# Shaping a nanobody against a CBM2 domain

The target is a CBM2 domain-containing protein from Actinomycetes: MQPTTPAGACTATLRTTGTWPGGFQAEVTVTAGSAGLSGWTVGWSSSSFTVSQLWSGEVSSSGSGVTVRNAAWNGTLPAGGSTTFGFIGTGTPATPTLSCA

The starting binder is a 122-residue nanobody: QVQLQESGGGLVQPGGSLRLSCAASGFTDPVYLESWVRQAPGEGREWVSYILASAGITYYARSVKGRFTIARDNVKNTLYLLMDSLKSDDTAVYYCARISFSRGSSDSYTHWGQGTQVTVSS

Co-folded model of the target and the binder:
Amino acid sequence: MQPTTPAGACTATLRTTGTWPGGFQAEVTVTAGSAGLSGWTVGWSSSSFTVSQLWSGEVSSSGSGVTVRNAAWNGTLPAGGSTTFGFIGTGTPATPTLSCA
Amino acid sequence: QVQLQESGGGLVQPGGSLRLSCAASGFTDPVYLESWVRQAPGEGREWVSYILASAGITYYARSVKGRFTIARDNVKNTLYLLMDSLKSDDTAVYYCARISFSRGSSDSYTHWGQGTQVTVSS
Repeated sequence: MQPTTPAGACTATLRTTGTWPGGFQAEVTVTAGSAGLSGWTVGWSSSSFTVSQLWSGEVSSSGSGVTVRNAAWNGTLPAGGSTTFGFIGTGTPATPTLSCA
Repeated sequence: QVQLQESGGGLVQPGGSLRLSCAASGFTDPVYLESWVRQAPGEGREWVSYILASAGITYYARSVKGRFTIARDNVKNTLYLLMDSLKSDDTAVYYCARISFSRGSSDSYTHWGQGTQVTVSS
């Protein structure tokens, strides 16, 4: 059985971990590809929510675009290793397509 | 060892006012959402209002907007709900609740107080 080869250096997946009116909490898992990571950046676009607070990463936003880069302590991962960051979103929960590099 | 203690409930006439208080102790997380949630007899829980002070965000349910005000006192570590223009539909047990978010981890959990009864009747 051939495992799926990652399109980039890593993959990122988002799950909603809690909701309340007008807001939600999300967790993003970053998984290193076969070469491991010495830093990572996750990106997405969304018109349904904005990031209100984020931890375990460094966020920047422009328009509907969001970029999160690794914190000082979680950017290095071995091959197949993973880490997470979390955030509070304002708006409607969604699972946009995430880029990871 | 964390605690949330509500107070300030009682019996009030329609059109009246109350201030609910929620004293918090033992919490160490730097990011948290503080809220008031109410439950009327035979009903589910309804989010009334919340504040995420670190992000400058407040929320009010449509049914209370313009009548209720959420506020906090950082020195006393106390959350308030100022309730004006009370109506019979506001009769409920009011709970203080805090969602704590740990930095360096994505884990979160909700802590609840014991509740304080608000009864609006003529």

The site lies mostly on the target's strands and includes aromatic Trp20 and Trp55, aliphatic Ile88, polar Thr17, Gln25 and Gln53, and charged Arg15 and Glu27, with Pro21 in a loop. Every structure and binding effect here is computed, not measured. Numbering is sequential along each chain, not by an antibody scheme.

## CDR1 and CDR3 along the strands

Step 1 makes P30D in CDR1 and F101I in CDR3 of the starting binder, which has no reliable pose from which to read contacts. The pair is predicted to make it bind better, and the variant becomes the running best. Ile101 rests against the target's Trp20, Gln25 and Trp55, while Asp30 finds no lasting partner. A compact hydrophobic side chain plausibly suits these tryptophans, though neither substitution is tested alone.

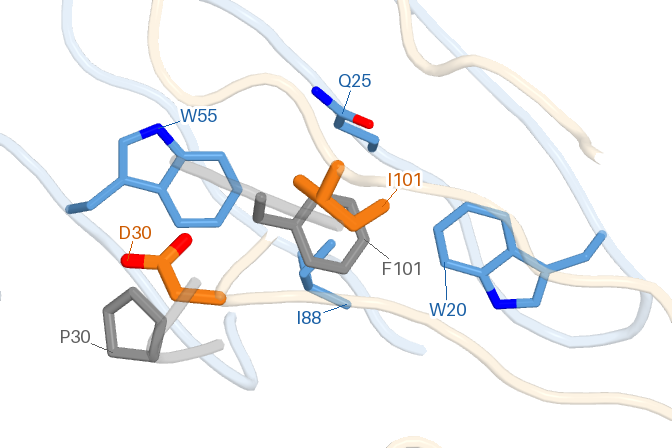
F101I and P30D, with old side chains gray, new ones orange, and the target's Trp20, Gln25, Trp55 and Ile88 blue. Each close-up shows one of several predicted models, with close polar atoms joined by dashes; the text goes by what most predictions agree on, which may be fewer bonds.

Step 2, S105R, replaces a CDR3 serine that grazes the target's Glu27. The predicted outcome is no real change in binding, so Ser105 stays. Arginine also only brushes Glu27: opposite charges nearby do not guarantee a salt bridge.

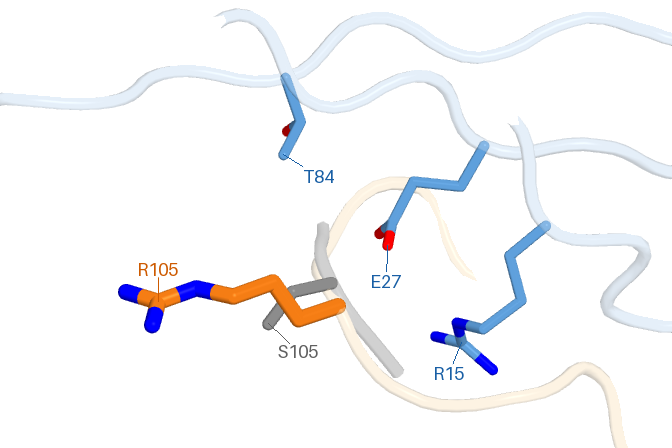
S105R with the target's Arg15, Glu27 and Thr84.

Step 3 pairs S106D with D107F in CDR3. Ser106 skims the target's Arg15, Gln25 and Glu27, and Asp107 forms a salt bridge with that arginine. As modelled, the pair appears to impair binding and is dropped. The variant has no dependable pose, perhaps because phenylalanine cannot keep the salt bridge or because Asp106 brings negative charge near the target's Glu27.

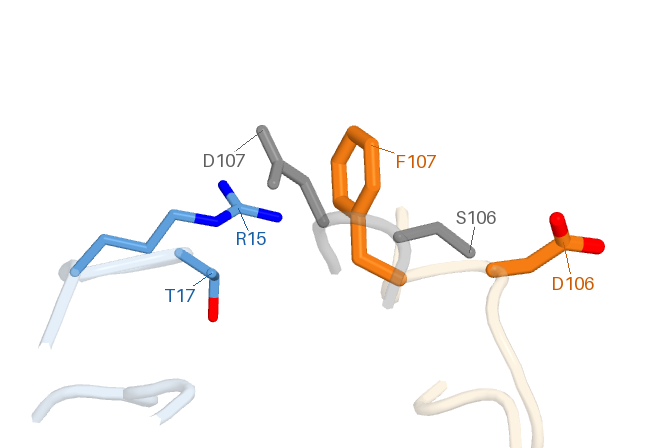
S106D and D107F laid onto the earlier pose, with the target's Arg15 and Thr17.

Step 4 makes V31P and Y32L in CDR1, where Val31 lightly touches the target's Gln53 and Tyr32 has no steady partner. The interface is expected to become neither stronger nor weaker, and neither substitution is kept. The pose shifts: Leu32 meets the target's Gln53 and Trp55, while the binder's Ser54 and Ile57 reach the target's Gln53 and Thr90, respectively. New contacts can mean simply a different, comparable fit.

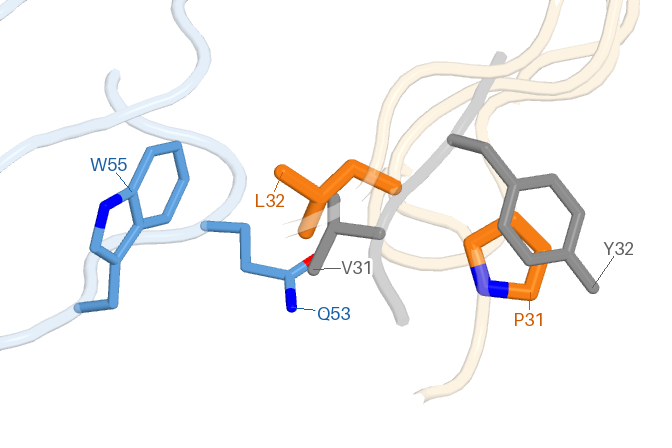
Y32L and V31P with the target's Gln53 and Trp55.

## Around the target's Trp20, Pro21 and Ile88

Step 5 combines L52Y in CDR2 with R103S in CDR3. Leu52 lies against the target's Ile88, and Arg103 against its Trp55. The binder bearing both falls far short of the running best in the prediction and is discarded. It cannot be placed reliably; tyrosine may be too bulky, or serine too short to cover the tryptophan ring.

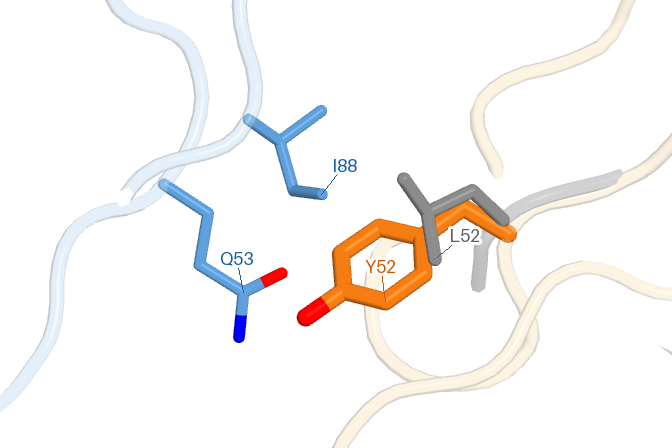
L52Y laid onto the earlier pose, with the target's Gln53 and Ile88.

Step 6 tries L33F in CDR1 and Y50H in CDR2. Both old residues press on the target's Trp20, and Tyr50 also contacts its Pro21 and hydrogen-bonds to that proline's backbone. Binding drops sharply, per the model, and the pair is dropped. No clear pose remains, and either substitution could disturb the fit around that tryptophan.

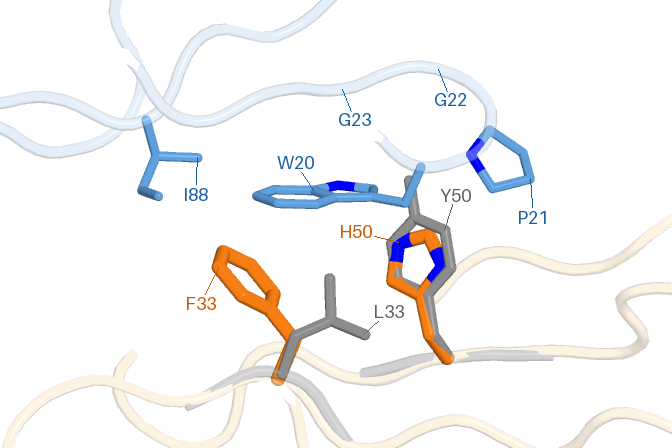
Y50H and L33F laid onto the earlier pose, with the target's Trp20, Pro21 and Ile88.

Step 7 makes L52I and T58I in CDR2. Leu52 contacts the target's Ile88, while Thr58 has no regular contact. The pair is predicted to make the nanobody bind far better, giving a new running best. Ile52 reaches both Trp20 and Ile88 of the target, the binder's Ala55 gains contact with the target's Gln53, and Ile58 stays unengaged. Branching nearer the backbone may fit position 52 more snugly, although T58I could contribute indirectly.

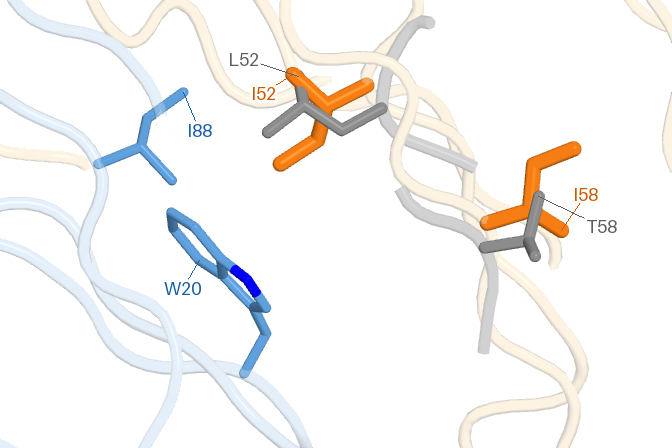
L52I and T58I with the target's Trp20 and Ile88.

Step 8 joins Y50W with S106G. Tyr50 now both packs against and hydrogen-bonds to the target's Trp20 and Pro21, and Ser106 grazes its Thr17. The computed outcome is a large loss of binding, so neither is kept. The pose becomes uncertain. Tryptophan is larger and lacks tyrosine's hydroxyl, while glycine may loosen CDR3.

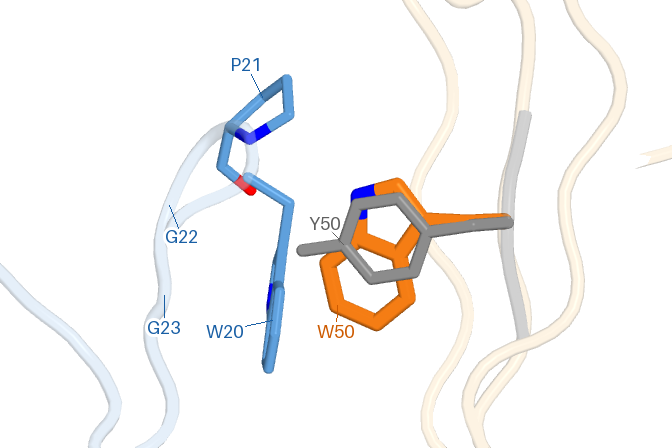
Y50W laid onto the earlier pose, with the target's Trp20, Pro21, Gly22 and Gly23.

Step 9 makes L33H and S106R, where Leu33 leans on the target's Trp20 and Ser106 just reaches its Thr17. In the model, the pair appears to impair binding severely and is set aside. No settled pose emerges. Position 33 may prefer an aliphatic side chain to a ring, but both rings tried there come with another substitution.

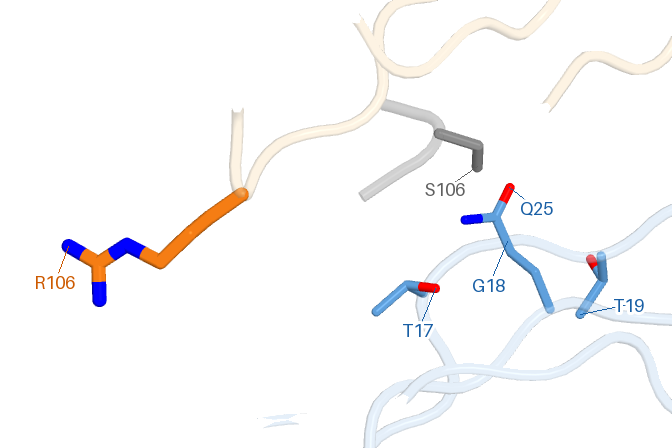
S106R laid onto the earlier pose, with the target's Thr17, Gly18, Thr19 and Gln25.

Step 10 is Y50M alone, replacing the tyrosine that holds the target's Trp20 and Pro21. The interface is predicted to become much weaker, so Tyr50 stays. The variant has no reliable placement, and here one substitution is responsible. Methionine is hydrophobic but has neither ring nor hydroxyl, suggesting that nonpolar bulk is not enough.

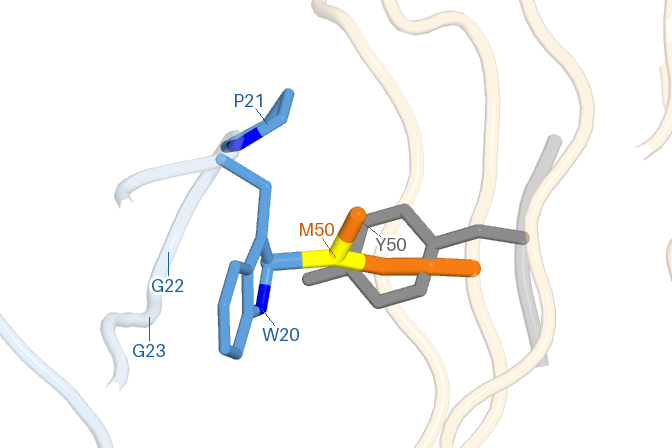
Y50M with the target's Trp20, Pro21, Gly22 and Gly23.

Step 11 pairs Y59M in CDR2 with S105N. Tyr59 sits against the target's Pro21, and Ser105 brushes its Arg15. This binder is predicted to underperform the running best by far and is discarded. Its pose is unresolved. Since position 105 tolerates arginine in step 2, losing the ring against proline is the likelier cause.

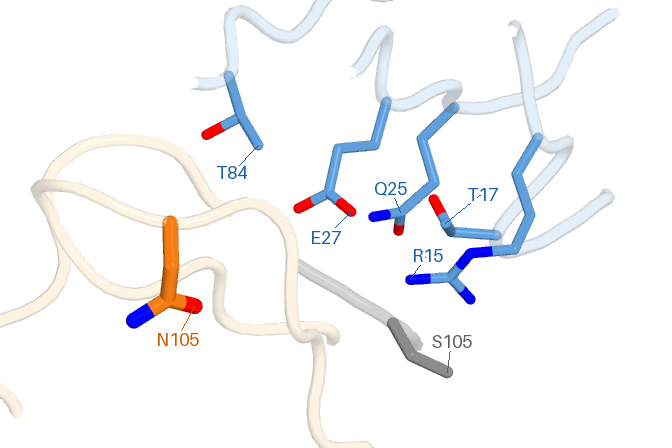
S105N laid onto the earlier pose, with the target's Arg15, Thr17, Gln25 and Glu27.

## Beside the target's Gln53 and Trp55

Step 12 tries V31Y and D107S. Val31 now nestles against the target's Gln53 and Trp55, while Asp107 only skims its Thr17. Modelled binding drops steeply, and the running best stands. With no trustworthy pose to inspect, crowding by tyrosine is a reasonable guess, though losing the aspartate may also matter.

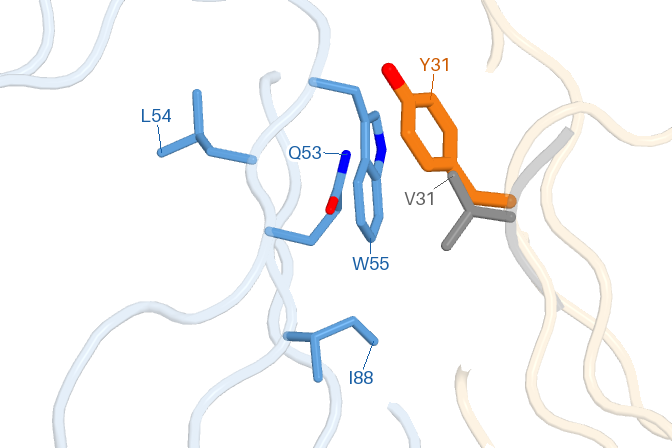
V31Y with the target's Gln53, Leu54, Trp55 and Ile88.

Step 13 makes V31I and G104Y, replacing the same valine and a CDR3 glycine that grazes the target's Glu27. Together they are predicted to make the nanobody bind better, and both join the running best. Ile31 keeps the target's Gln53 and Trp55, Tyr104 has no stable contact, and the binder's Tyr50 loses its hydrogen bond to the target's Trp20. Isoleucine may fill the space more fully, but the contacts do not explain the gain.

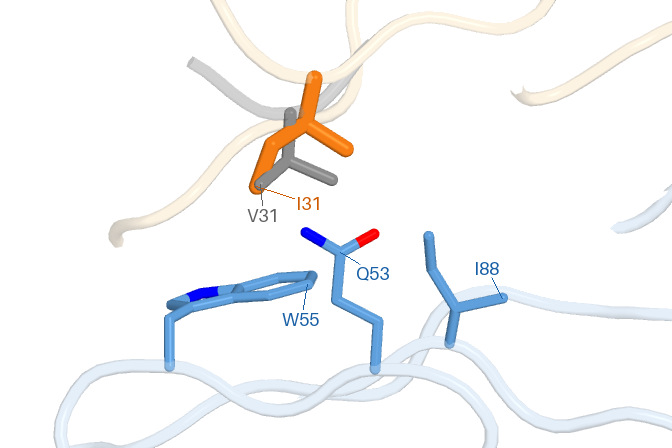
V31I with the target's Gln53, Trp55 and Ile88.

Step 14 combines I31P and I101F. Ile31 contacts the target's Gln53 and Trp55, and Ile101 its Gln25, Trp55 and Ile88. The predicted outcome is a large loss of binding, so both isoleucines stay. Pro31 keeps the same partners, whereas Phe101 trades the target's Trp55 for Trp20. A poorer fit for phenylalanine would agree with step 1, but proline could also constrain CDR1 unfavorably.

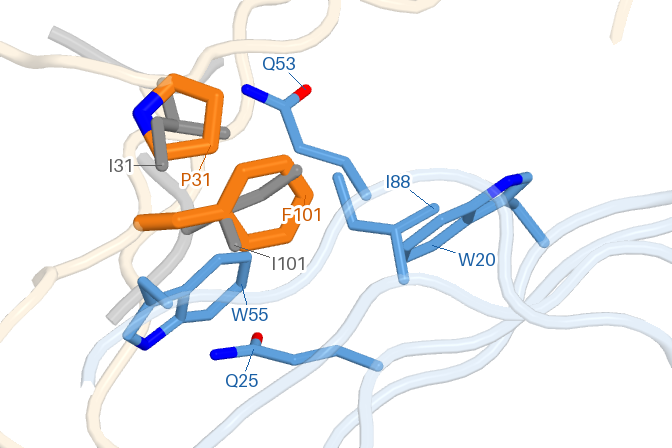
I101F and I31P with the target's Trp20, Gln25, Gln53, Trp55 and Ile88.

## CDR2 and the edge of CDR3

Step 15 is A53P, at a CDR2 alanine with no sustained target contact. As modelled, it appears to enhance binding and is carried forward. Pro53 has no steady partner either, so contacts offer no explanation. Proline restricts the backbone and may hold CDR2 in a useful shape.

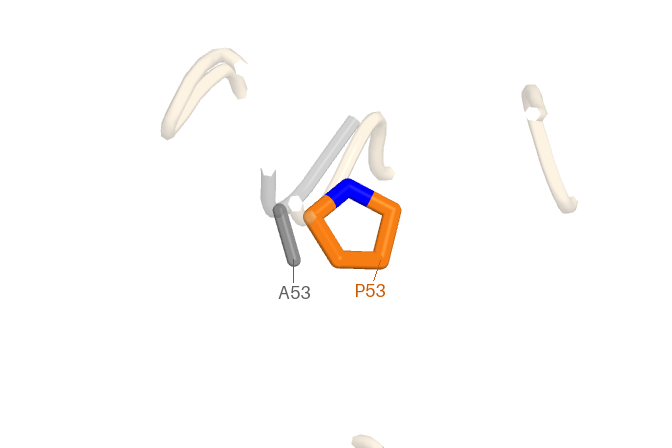
A53P, with no target residue close enough to draw.

Step 16 makes Y50R and Y59N. Tyr50 again hydrogen-bonds to both Trp20 and Pro21 of the target while packing against them, and Tyr59 rests on that proline. The interface is expected to become far weaker, and the pair is rejected. No convincing pose survives, plausibly because two polar side chains cannot replace the aromatic surfaces around the proline.

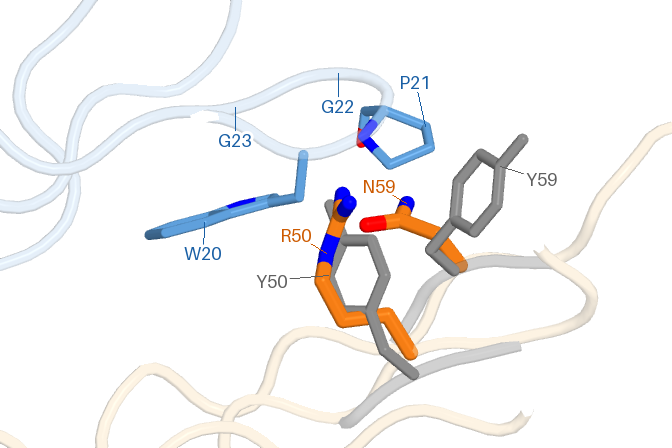
Y50R and Y59N laid onto the earlier pose, with the target's Trp20, Pro21, Gly22 and Gly23.

Step 17 pairs I31P with A55G. Both old residues touch the target's Gln53, and Ile31 also meets its Trp55. In the prediction, this binder greatly underperforms the running best and is dropped. Its placement is uncertain; both substitutions trim packing surface and alter backbone freedom. Pro31 is tolerated in step 4, but there it replaces a marginal contact and comes with Leu32, which may compensate.

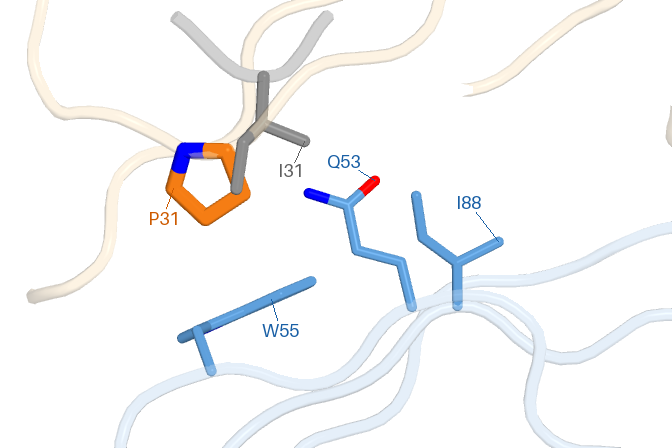
I31P with the target's Gln53, Trp55 and Ile88.

Step 18 tries S102L, at a CDR3 serine that brushes the target's Trp55. Binding holds steady, per the model, and Ser102 stays. Leucine finds no lasting contact, which may explain why its extra bulk earns nothing. The binder's Arg103 gains a backbone hydrogen bond with the target's Trp55, without evident benefit.

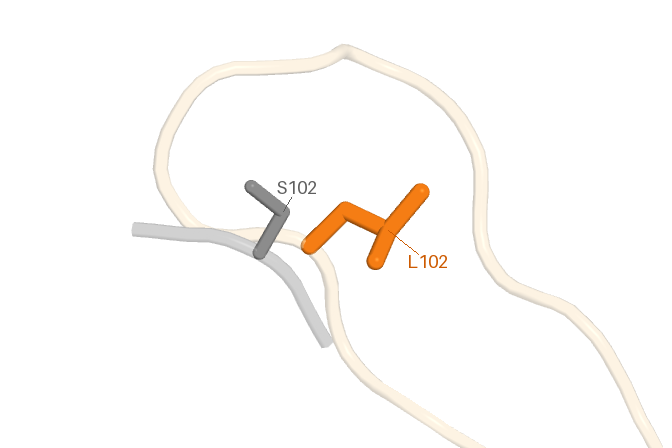
S102L, with no target residue close enough to draw.

Step 19 makes I52W and S106H. Ile52 sits against the target's Trp20 and Ile88, and Ser106 now hydrogen-bonds to its Arg15. The pair is predicted to make binding far worse and is not kept. Trp52 touches the target's Ser52 and Ile88 but loses Trp20. His106 packs against the target's Glu27, Trp55, Phe85 and Gly86, hydrogen-bonds to its Trp55 and Thr84, and makes backbone hydrogen bonds with its Thr17 and Gln25. The binder's Asp107 and Ser108 add backbone bonds with that glutamine. These additions may reflect a rearrangement that fails to repay disturbed packing at position 52.

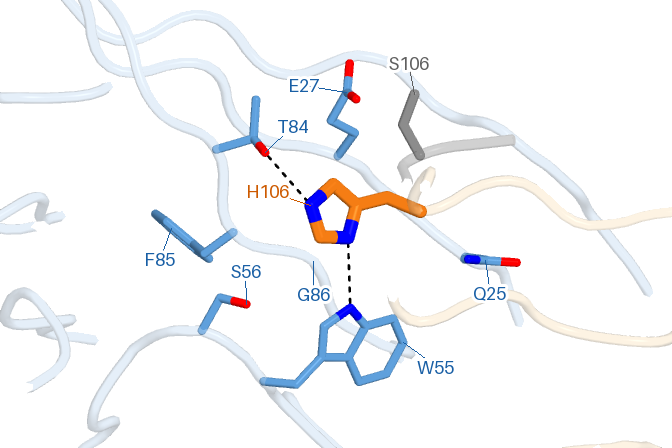
S106H with the target's Gln25, Glu27, Trp55, Thr84, Phe85 and Gly86.

## The whole interface

The overall best is the step 15 design, carrying P30D, V31I, L52I, A53P, T58I, F101I and G104Y. It has a confidently modelled interface and is predicted to bind far better than the start.

Its sequence is: QVQLQESGGGLVQPGGSLRLSCAASGFTDDIYLESWVRQAPGEGREWVSYIIPSAGIIYYARSVKGRFTIARDNVKNTLYLLMDSLKSDDTAVYYCARISISRYSSDSYTHWGQGTQVTVSS

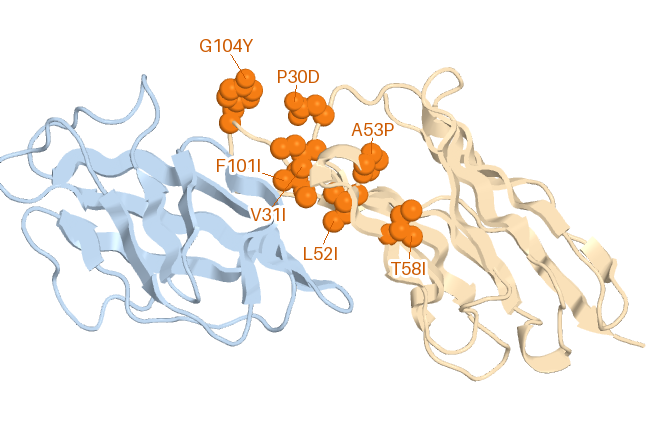
The final complex, with the target pale blue, the binder pale orange, and side chains that differ from the start as orange spheres.

The predictions favor a binder that covers the target's two tryptophans with well-fitted side chains. Around the target's Trp20 and Pro21, that means tyrosine's ring and hydroxyl at binder position 50, supported by Leu33, Tyr59 and framework Trp47. Compact, branched hydrophobic residues seem to suit binder positions 31, 52 and 101: Ile52 spans the target's Trp20 and Ile88, while Ile31 and Ile101 join Arg103 on the target's Trp55.

Small binder residues serve the polar rim, with Ser54 and Ala55 at the target's Gln53, Ser106 at its Arg15 and Ser108 at its Gln25. Proline is favored at binder position 53 despite making no steady contact.

The predictions argue most clearly against replacing the binder's Tyr50. Paired substitutions also caution against rings at 33, large aromatics at 31, 52 or 101, proline in place of Ile31, and removal of Tyr59 or Asp107. They favor preserving the fit of this hydrophobic core over simply adding contacts.